The target was an RNase H type-1 domain-containing protein from Nicotiana.

Target sequence: MDGTCRGNPGRSLIGFCIRDEVGDLIYAEGREISEGTNNVSEAVAIAEALKMCKGLNYFQIWMQTDSILLKNIIEESWKPPWYITKHVEEILRLKEQSIIKVTHIFREGNTLADHLANYALDEGNTECHGFWDLDSKGRRIVNEDKMQCPYIRVKVARN

Starting minibinder: VSDIGQYLIKADELSDEELRSLFDHFQDFYSVAKREGDEEQMRQASRAMARVRRLLRRNKARQ

A model of the two together, with the target as the first chain:
């Protein structure tokens, strides 16, 4: 997941993707949100990704984020700063409904989410419901990442 | 009480990449405090950034 604030003053953009356990794309989104900061954008991206997982009936989630702040907040080791408290409350509510593992990744390992956010800045909001909805650069990133770096991974819960 | 101080408790155990991420988070705190006119939070964010810079310099000197 990647929340970022582009431009000055910051236009706020989010990009996230959801993959299955073998690395195939389930969903991807890039869009502009209301003006905010990078921390706000990162919190919104996580909340939106969790809401999408719930809407798709995915409840076992391996979340990967480049935010050490949000990783520790989700693990409940750190309290959120005041200005993202409402977003964090939503994240923690959604966490109670799921089995979540969170890991911190380097920004360089969050390539597809960053691509989707940048694409939304340049081309407008984007929703992809599978690999072939991605542009050619997005498809290349997914293929390369199957061999190396995980994003948010969702195990389909079958009862 | 400084809520920002919680993020620094084990800062000397963080990697340089984690410290750079943390520095960016403190810049974010500063920007919000400035928009709100909250001088105390601005000072706390500035001190936190200075602490992270000192840790990064320390780590470079030890390499």
């Amino acid at each position: 997941m990647d929340g970022t604030c582009r431009g000055n003053p910051g236009r706020s953009l989010i990009g996230f993707c959801i993959r299955d356990e073998v690395g195939d794309l389930i969903y991807a989104e890039g869009r502009e949100i209301s003006e905010g900061t990078n921390n706000v954008s990162e919190a919104v991206a996580i909340a939106e990704a969790l809401k999408m997982c719930k809407g798709l009936n995915y409840f076992q989630i391996w979340m990967q984020t480049d935010s050490i702040l949000l990783k520790n907040i989700i693990e409940e080791s750190w309290k959120p700063p005041w200005y993202i408290t409402k977003h964090v409350e939503e994240i923690l509510r959604l966490k109670e409904q799921s089995i979540i593992k969170v890991t911190h990744i380097f920004r360089e390992g969050n390539t597809l989410a960053d691509h989707l956010a940048n694409y939304a800045l340049d081309e407008g909001n984007t929703e992809c419901h599978g690999f072939w909805d991605l542009d050619s650069k997005g498809r290349r990133i997914v293929n390369e990442d199957k061999m190396q770096c995980p994003y948010i991974r969702v195990k389909v819960a079958r009862n | 009480v400084s809520d920002i101080g919680q993020y620094l408790i084990k800062a000397d155990e963080l990697s340089d990449e984690e410290l750079r991420s943390l520095f960016d988070h403190f810049q974010d705190f500063y920007s919000v405090a400035k928009r709100e006119g909250d001088e105390e939070q601005m000072r706390q964010a500035s001190r936190a950034m200075a602490r992270v810079r000192r840790l990064l310099r320390r780590n470079k000197a030890r390499q």

All structures and binding outcomes were computed, not measured, and should be read as predictions.

The first variant, E17D, shortened a glutamate in binder helix 2 that rested against target F106. The variant and its parent, the starting design, were predicted to bind about the same. D17 still met F106, while binder E18 gained contact with target H104 and binder L22 with target I68. Either acidic side chain apparently sufficed, and the parent was kept.

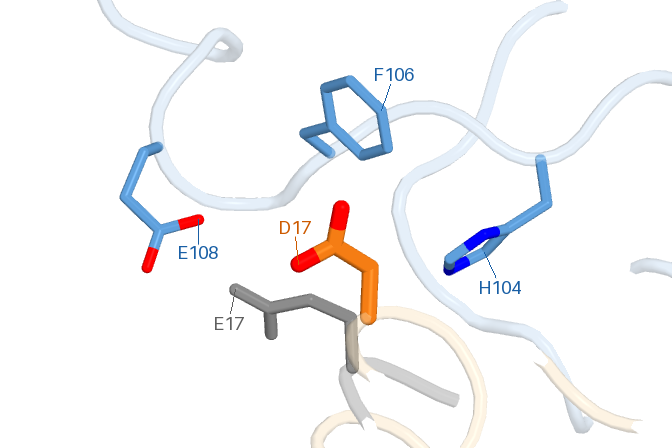
E17D near target H104, F106 and E108, with the old side chain in gray, the new one in orange and target residues in blue. The close-ups each come from a single predicted structure, whose polar contacts are dashed; the text follows the consensus of the predictions, so the two can differ.

S2T+A45L changed a residue in the binder's N-terminal loop and another in helix 3, neither in steady contact with the target. Benchmarked against the parent, the variant ranked higher for predicted binding and became the new parent. Neither new residue made a steady contact, and target W82 lost a hydrogen bond from binder E36 and packing from binder Q41. The contacts did not explain the gain, and neither mutation could be credited alone.

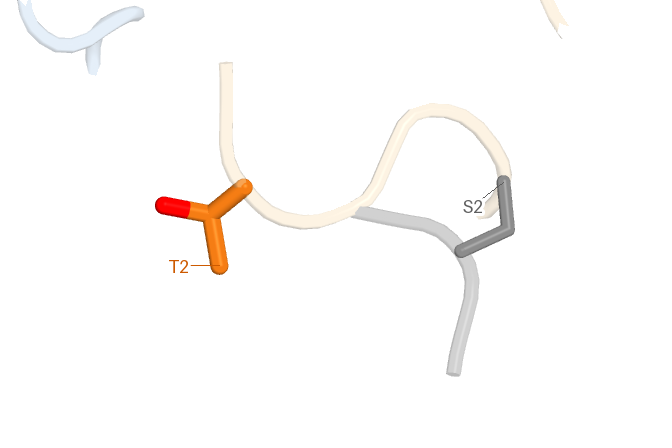
S2T, with the old binder superimposed on the new pose and no target residue near enough to draw.

E18Y+D28Y replaced two acidic residues in helix 2. Binder E18 lay against target I68, while D28 hydrogen-bonded to target T37, N39 and Y83 and to the backbone of N38 and N39. Next to the parent, the variant was predicted to bind far worse, and it could not be placed reliably on the target. A bulky tyrosine probably could not reproduce the hydrogen bonds of the compact D28 carboxylate, although E18Y may also have contributed.

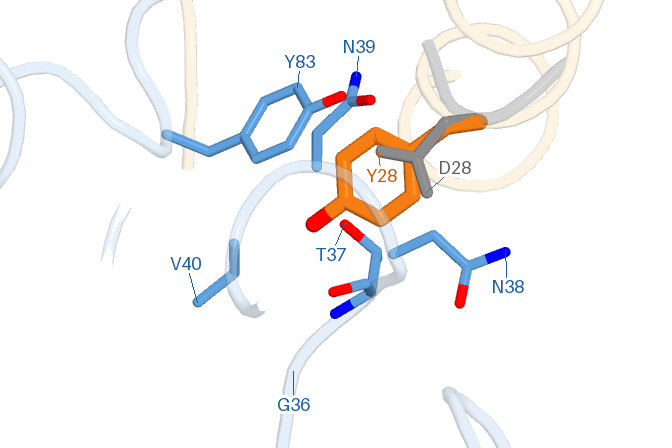
D28Y, with the variant superimposed on the earlier design's pose, near target T37, N38, N39 and Y83.

S21Y enlarged a helix 2 serine that, in the parent, touched target I68 and hydrogen-bonded to the target backbone at D66 and I68. The variant was expected to bind much worse than the parent. No dependable bound structure emerged. A serine so close to the target's main chain likely left too little room for an aromatic ring.

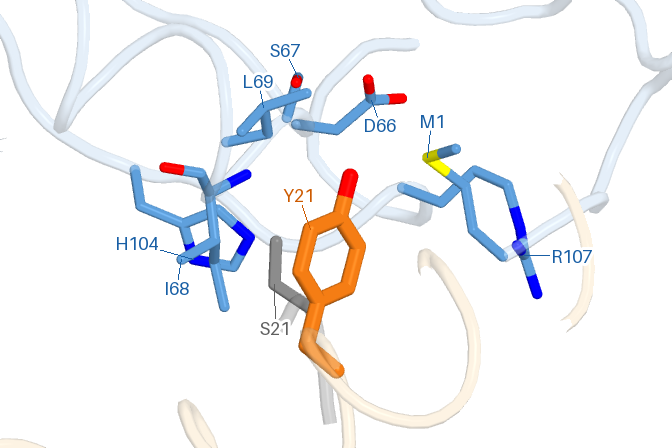
S21Y among target D66, S67, I68, H104 and R107.

Q6W+V32W introduced tryptophans into helices 1 and 2. Binder Q6 lay along target K79 and hydrogen-bonded to its backbone, and V32 sat against target W82 and Y83. This pair of mutations underperformed the parent by a wide margin in predicted binding, and the binding mode was left uncertain. Loss of the glutamine's hydrogen bond and crowding of the target's aromatic rings were both plausible causes.

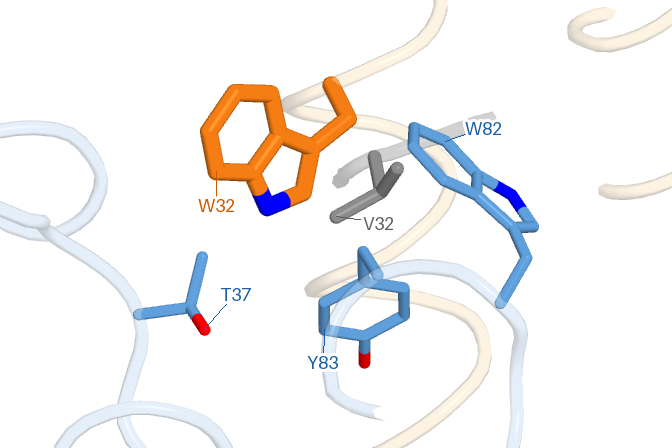
V32W beside target T37, W82 and Y83.

E36L removed the charge from a helix 2 residue that leaned on target W82. After this mutation, the binder was modelled to hold the target about as tightly as the parent did. L36 kept the W82 contact. Elsewhere, binder T2, H25 and D28 added contacts with target W82, N39 and N38, respectively, while binder F29 lost target L69. The charge seemed dispensable, but leucine offered no clear advantage and was not carried forward.

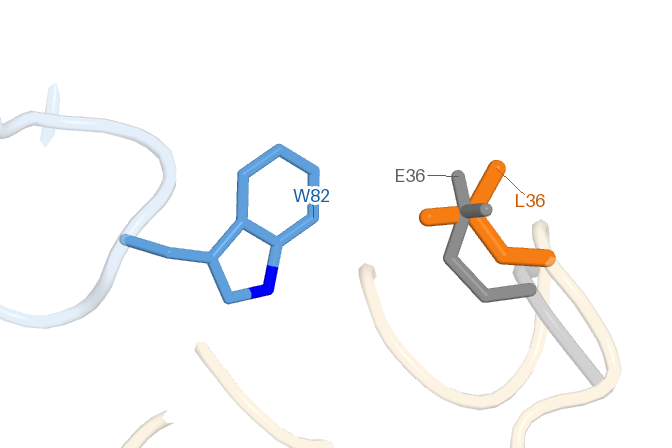
E36L next to target W82.

Y7V+R20S altered helices 1 and 2. Binder Y7 packed against target L69 and W78 and hydrogen-bonded to the backbone of target K79, whereas R20 had no regular partner on the target. Compared with the parent, predicted binding was far weaker, with no well-defined complex. Valine lacks both the reach and the hydroxyl of tyrosine, making Y7V the likelier cause, though it was not tested alone.

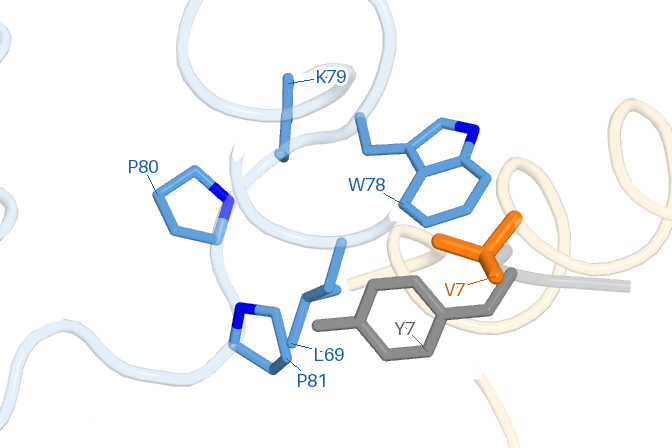
Y7V near target L69, W78, K79, P80 and P81.

V1I slightly enlarged the binder's first residue, which made no lasting contact with the target. The variant ranked about level with the parent for computed binding and was not retained. I1 also stayed off the interface. Binder E17 came near the like charge of target E108, and binder D24 lost its salt bridge to target R107, apparently at little net cost.

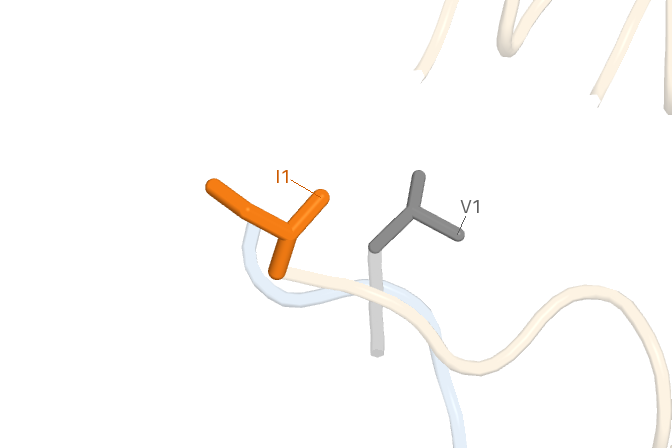
V1I, with the old binder overlaid on the new pose and no target residue within drawing range.

H25I+D28T changed neighbors on one face of helix 2. Binder H25 hydrogen-bonded to target N39, S67 and the L69 backbone and packed against S67 and L69, while D28 supplied the polar network around target T37, N38, N39 and Y83. The variant was predicted to bind far worse than the parent, and its position on the target was unresolved. Loss of the carboxylate may again have been responsible, but two β-branched residues could also have destabilized the helix.

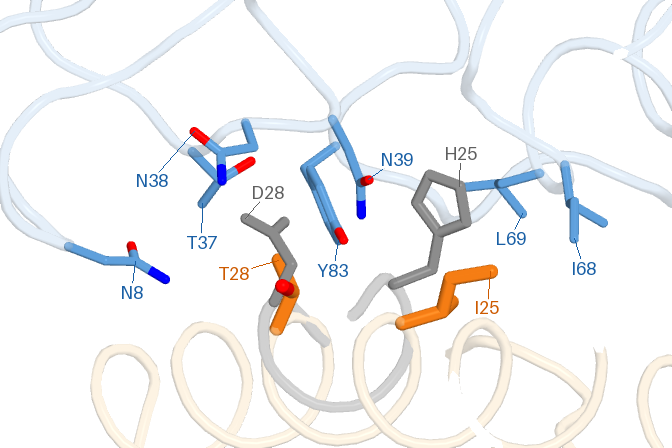
H25I+D28T near target T37, N38, N39, L69 and Y83.

H25W+E36M replaced the same histidine, which faced target N39, S67 and L69, along with the glutamate beside target W82. Binding was expected to be much worse than the parent's. W25 pressed against N39 and L69 without the histidine's hydrogen bonds, and M36 only grazed W82. Binder F29 lost target L69, although T2 gained a hydrogen bond to the W82 backbone. Since position 36 had tolerated leucine, the large indole in a partly polar site was the more probable problem.

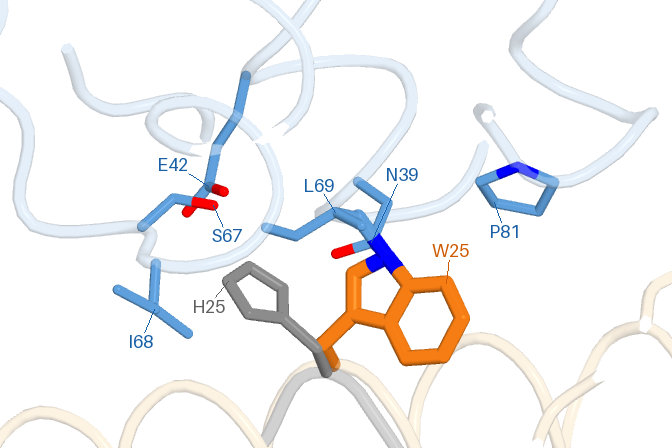
H25W among target N39, S67, I68, L69 and P81.

V32G+R35H removed the helix 2 side chain that met target W82 and Y83 and replaced a nearby arginine with no stable target contact. The combination fell far short of the parent in predicted binding and gave no trustworthy bound arrangement. Glycine would be expected to forfeit the packing against both rings and loosen the helix, though an effect of R35H could not be excluded.

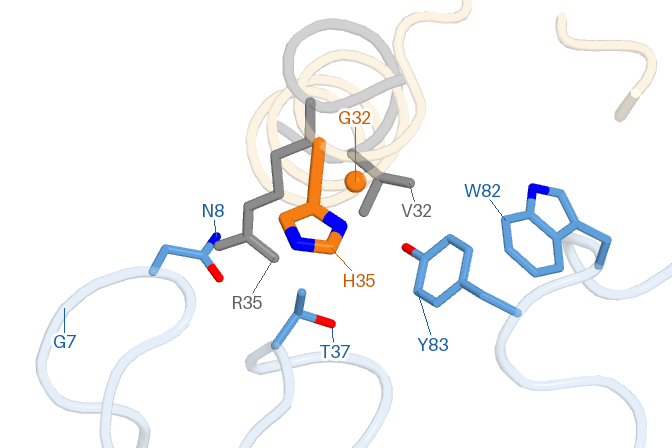
V32G+R35H near target T37, W82 and Y83.

R20E+L22F reversed the charge of binder R20, which lacked a steady target contact, and enlarged the helix 2 leucine that touched target W78. With these mutations, the binder was modelled to hold the target far more loosely than the parent did. New contacts could not be assigned with confidence. Phenylalanine may have fitted poorly against W78, or the added negative charge may have been unfavorable in an already acidic stretch of helix.

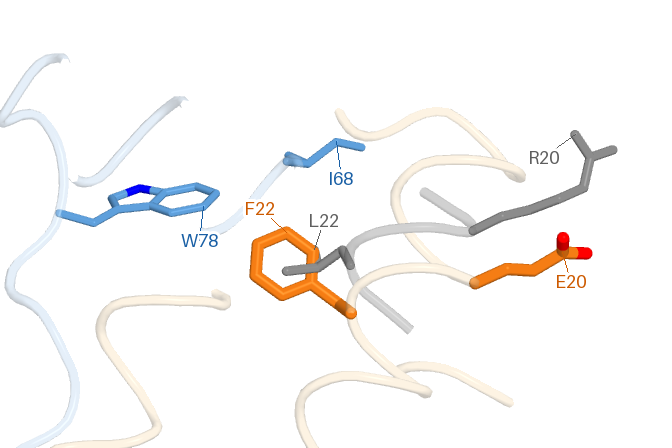
R20E+L22F with target I68 and W78.

R20M changed only that arginine, which lay outside the steady contact surface. The variant and the parent were predicted to bind about equally, so the parent stood. M20 did not engage the target either. The positive charge thus appeared unnecessary, which supported Y7V as the main liability in Y7V+R20S but left open whether glutamate was tolerated here.

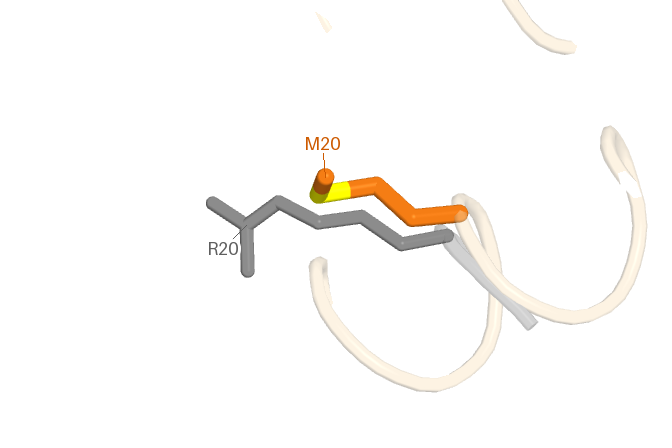
R20M, with no target residue close enough to show.

Q6R+D24V replaced the helix 1 glutamine that contacted target K79 and the helix 2 aspartate that formed a salt bridge with target R107. Against the parent, the variant ranked far lower for computed binding. R6 still touched K79, but lost the backbone hydrogen bond and brought two positive charges together, while V24 made no persistent contact. Both changes may have hurt, although the V1I variant had lost the same salt bridge without evident penalty, pointing tentatively to Q6R.

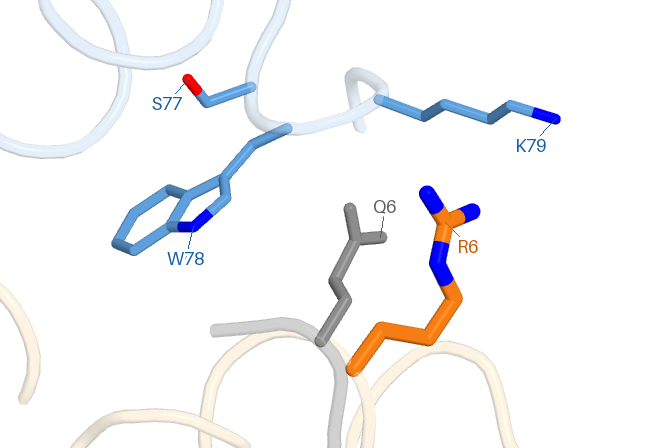
Q6R beside target S77, W78 and K79.

H25S put a small polar residue in place of the helix 2 histidine that hydrogen-bonded to target N39, S67 and the L69 backbone. Next to the parent, the variant was predicted to bind better, and it became the new parent. S25 gave up the histidine's hydrogen bonds but still touched L69 and bonded to N39 through its own backbone. Binder D28 gained packing with target N38, the binder F29 backbone bonded to target Y83, and T2 bonded to the target W82 backbone. The smaller side chain probably let the helix seat more closely, consistent with the poor showing of the variant carrying tryptophan here.

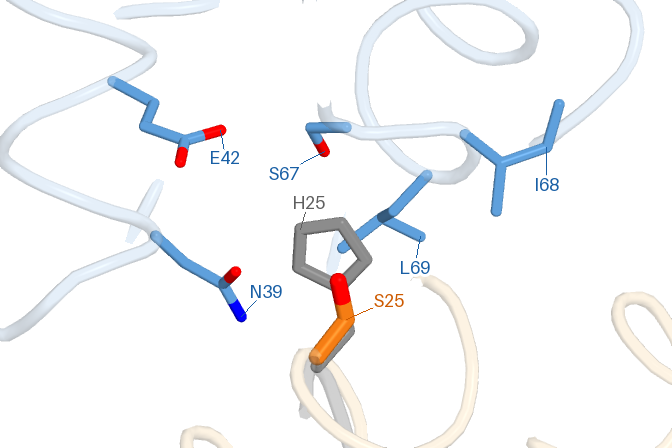
H25S among target N39, E42, S67, I68 and L69.

S21K placed a long, positive side chain at the helix 2 serine that touched target I68 and bonded to the backbone of D66 and I68. The variant was expected to bind worse than the parent and was set aside. K21 packed against D66 and formed a salt bridge with it, but lacked the serine's backbone bonds and approached the positive target R107, which lost its salt bridge to binder D24. The new ion pair apparently did not repay these losses. As with S21Y, the site seemed to prefer a small residue.

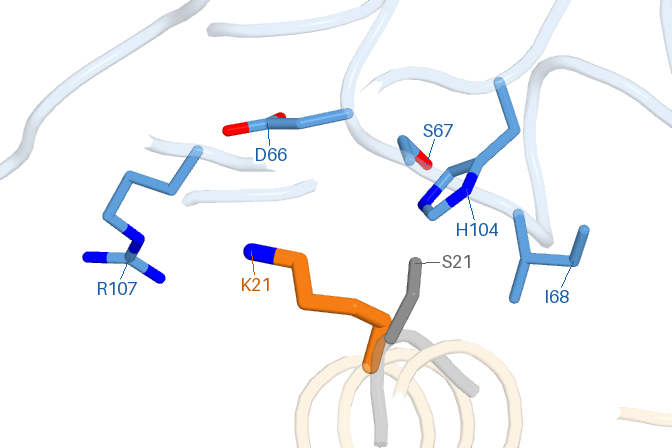
S21K near target D66, S67, I68, H104 and R107.

The best design overall was S2T+A45L+H25S. It ranked far above the starting design for predicted binding, and its interface was modelled with confidence.

Final sequence: VTDIGQYLIKADELSDEELRSLFDSFQDFYSVAKREGDEEQMRQLSRAMARVRRLLRRNKARQ

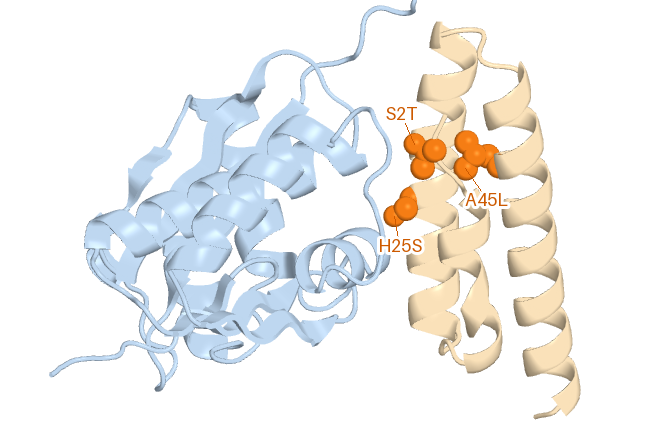
The final complex, with the target in pale blue, the binder in pale orange and side chains that differ from the start as orange spheres.

Overall, the predictions favored a binder with compact polar residues along helix 2: serine at 21 against the target backbone at D66 and I68, serine at 25 beside target N39 and L69, and aspartate at 28 bonding to target T37, N38, N39 and Y83. Around these, they favored nonpolar packing, with binder Y7 and L22 on target W78 and binder F29 and V32 on target W82 and Y83, plus a neutral Q6 at the target K79 backbone. Among these positions, only 21 and 25 were tested singly, and F29 was never varied. T2 and L45 were favored as a pair, while binder positions 1, 17, 20 and 36 tolerated the single mutations tried. The predictions argued against large side chains at 21 and, less directly, against bulk at 22, 25 or 32, removal of the D28 carboxylate, trimming of Y7 or V32, and positive charge next to target K79 or R107.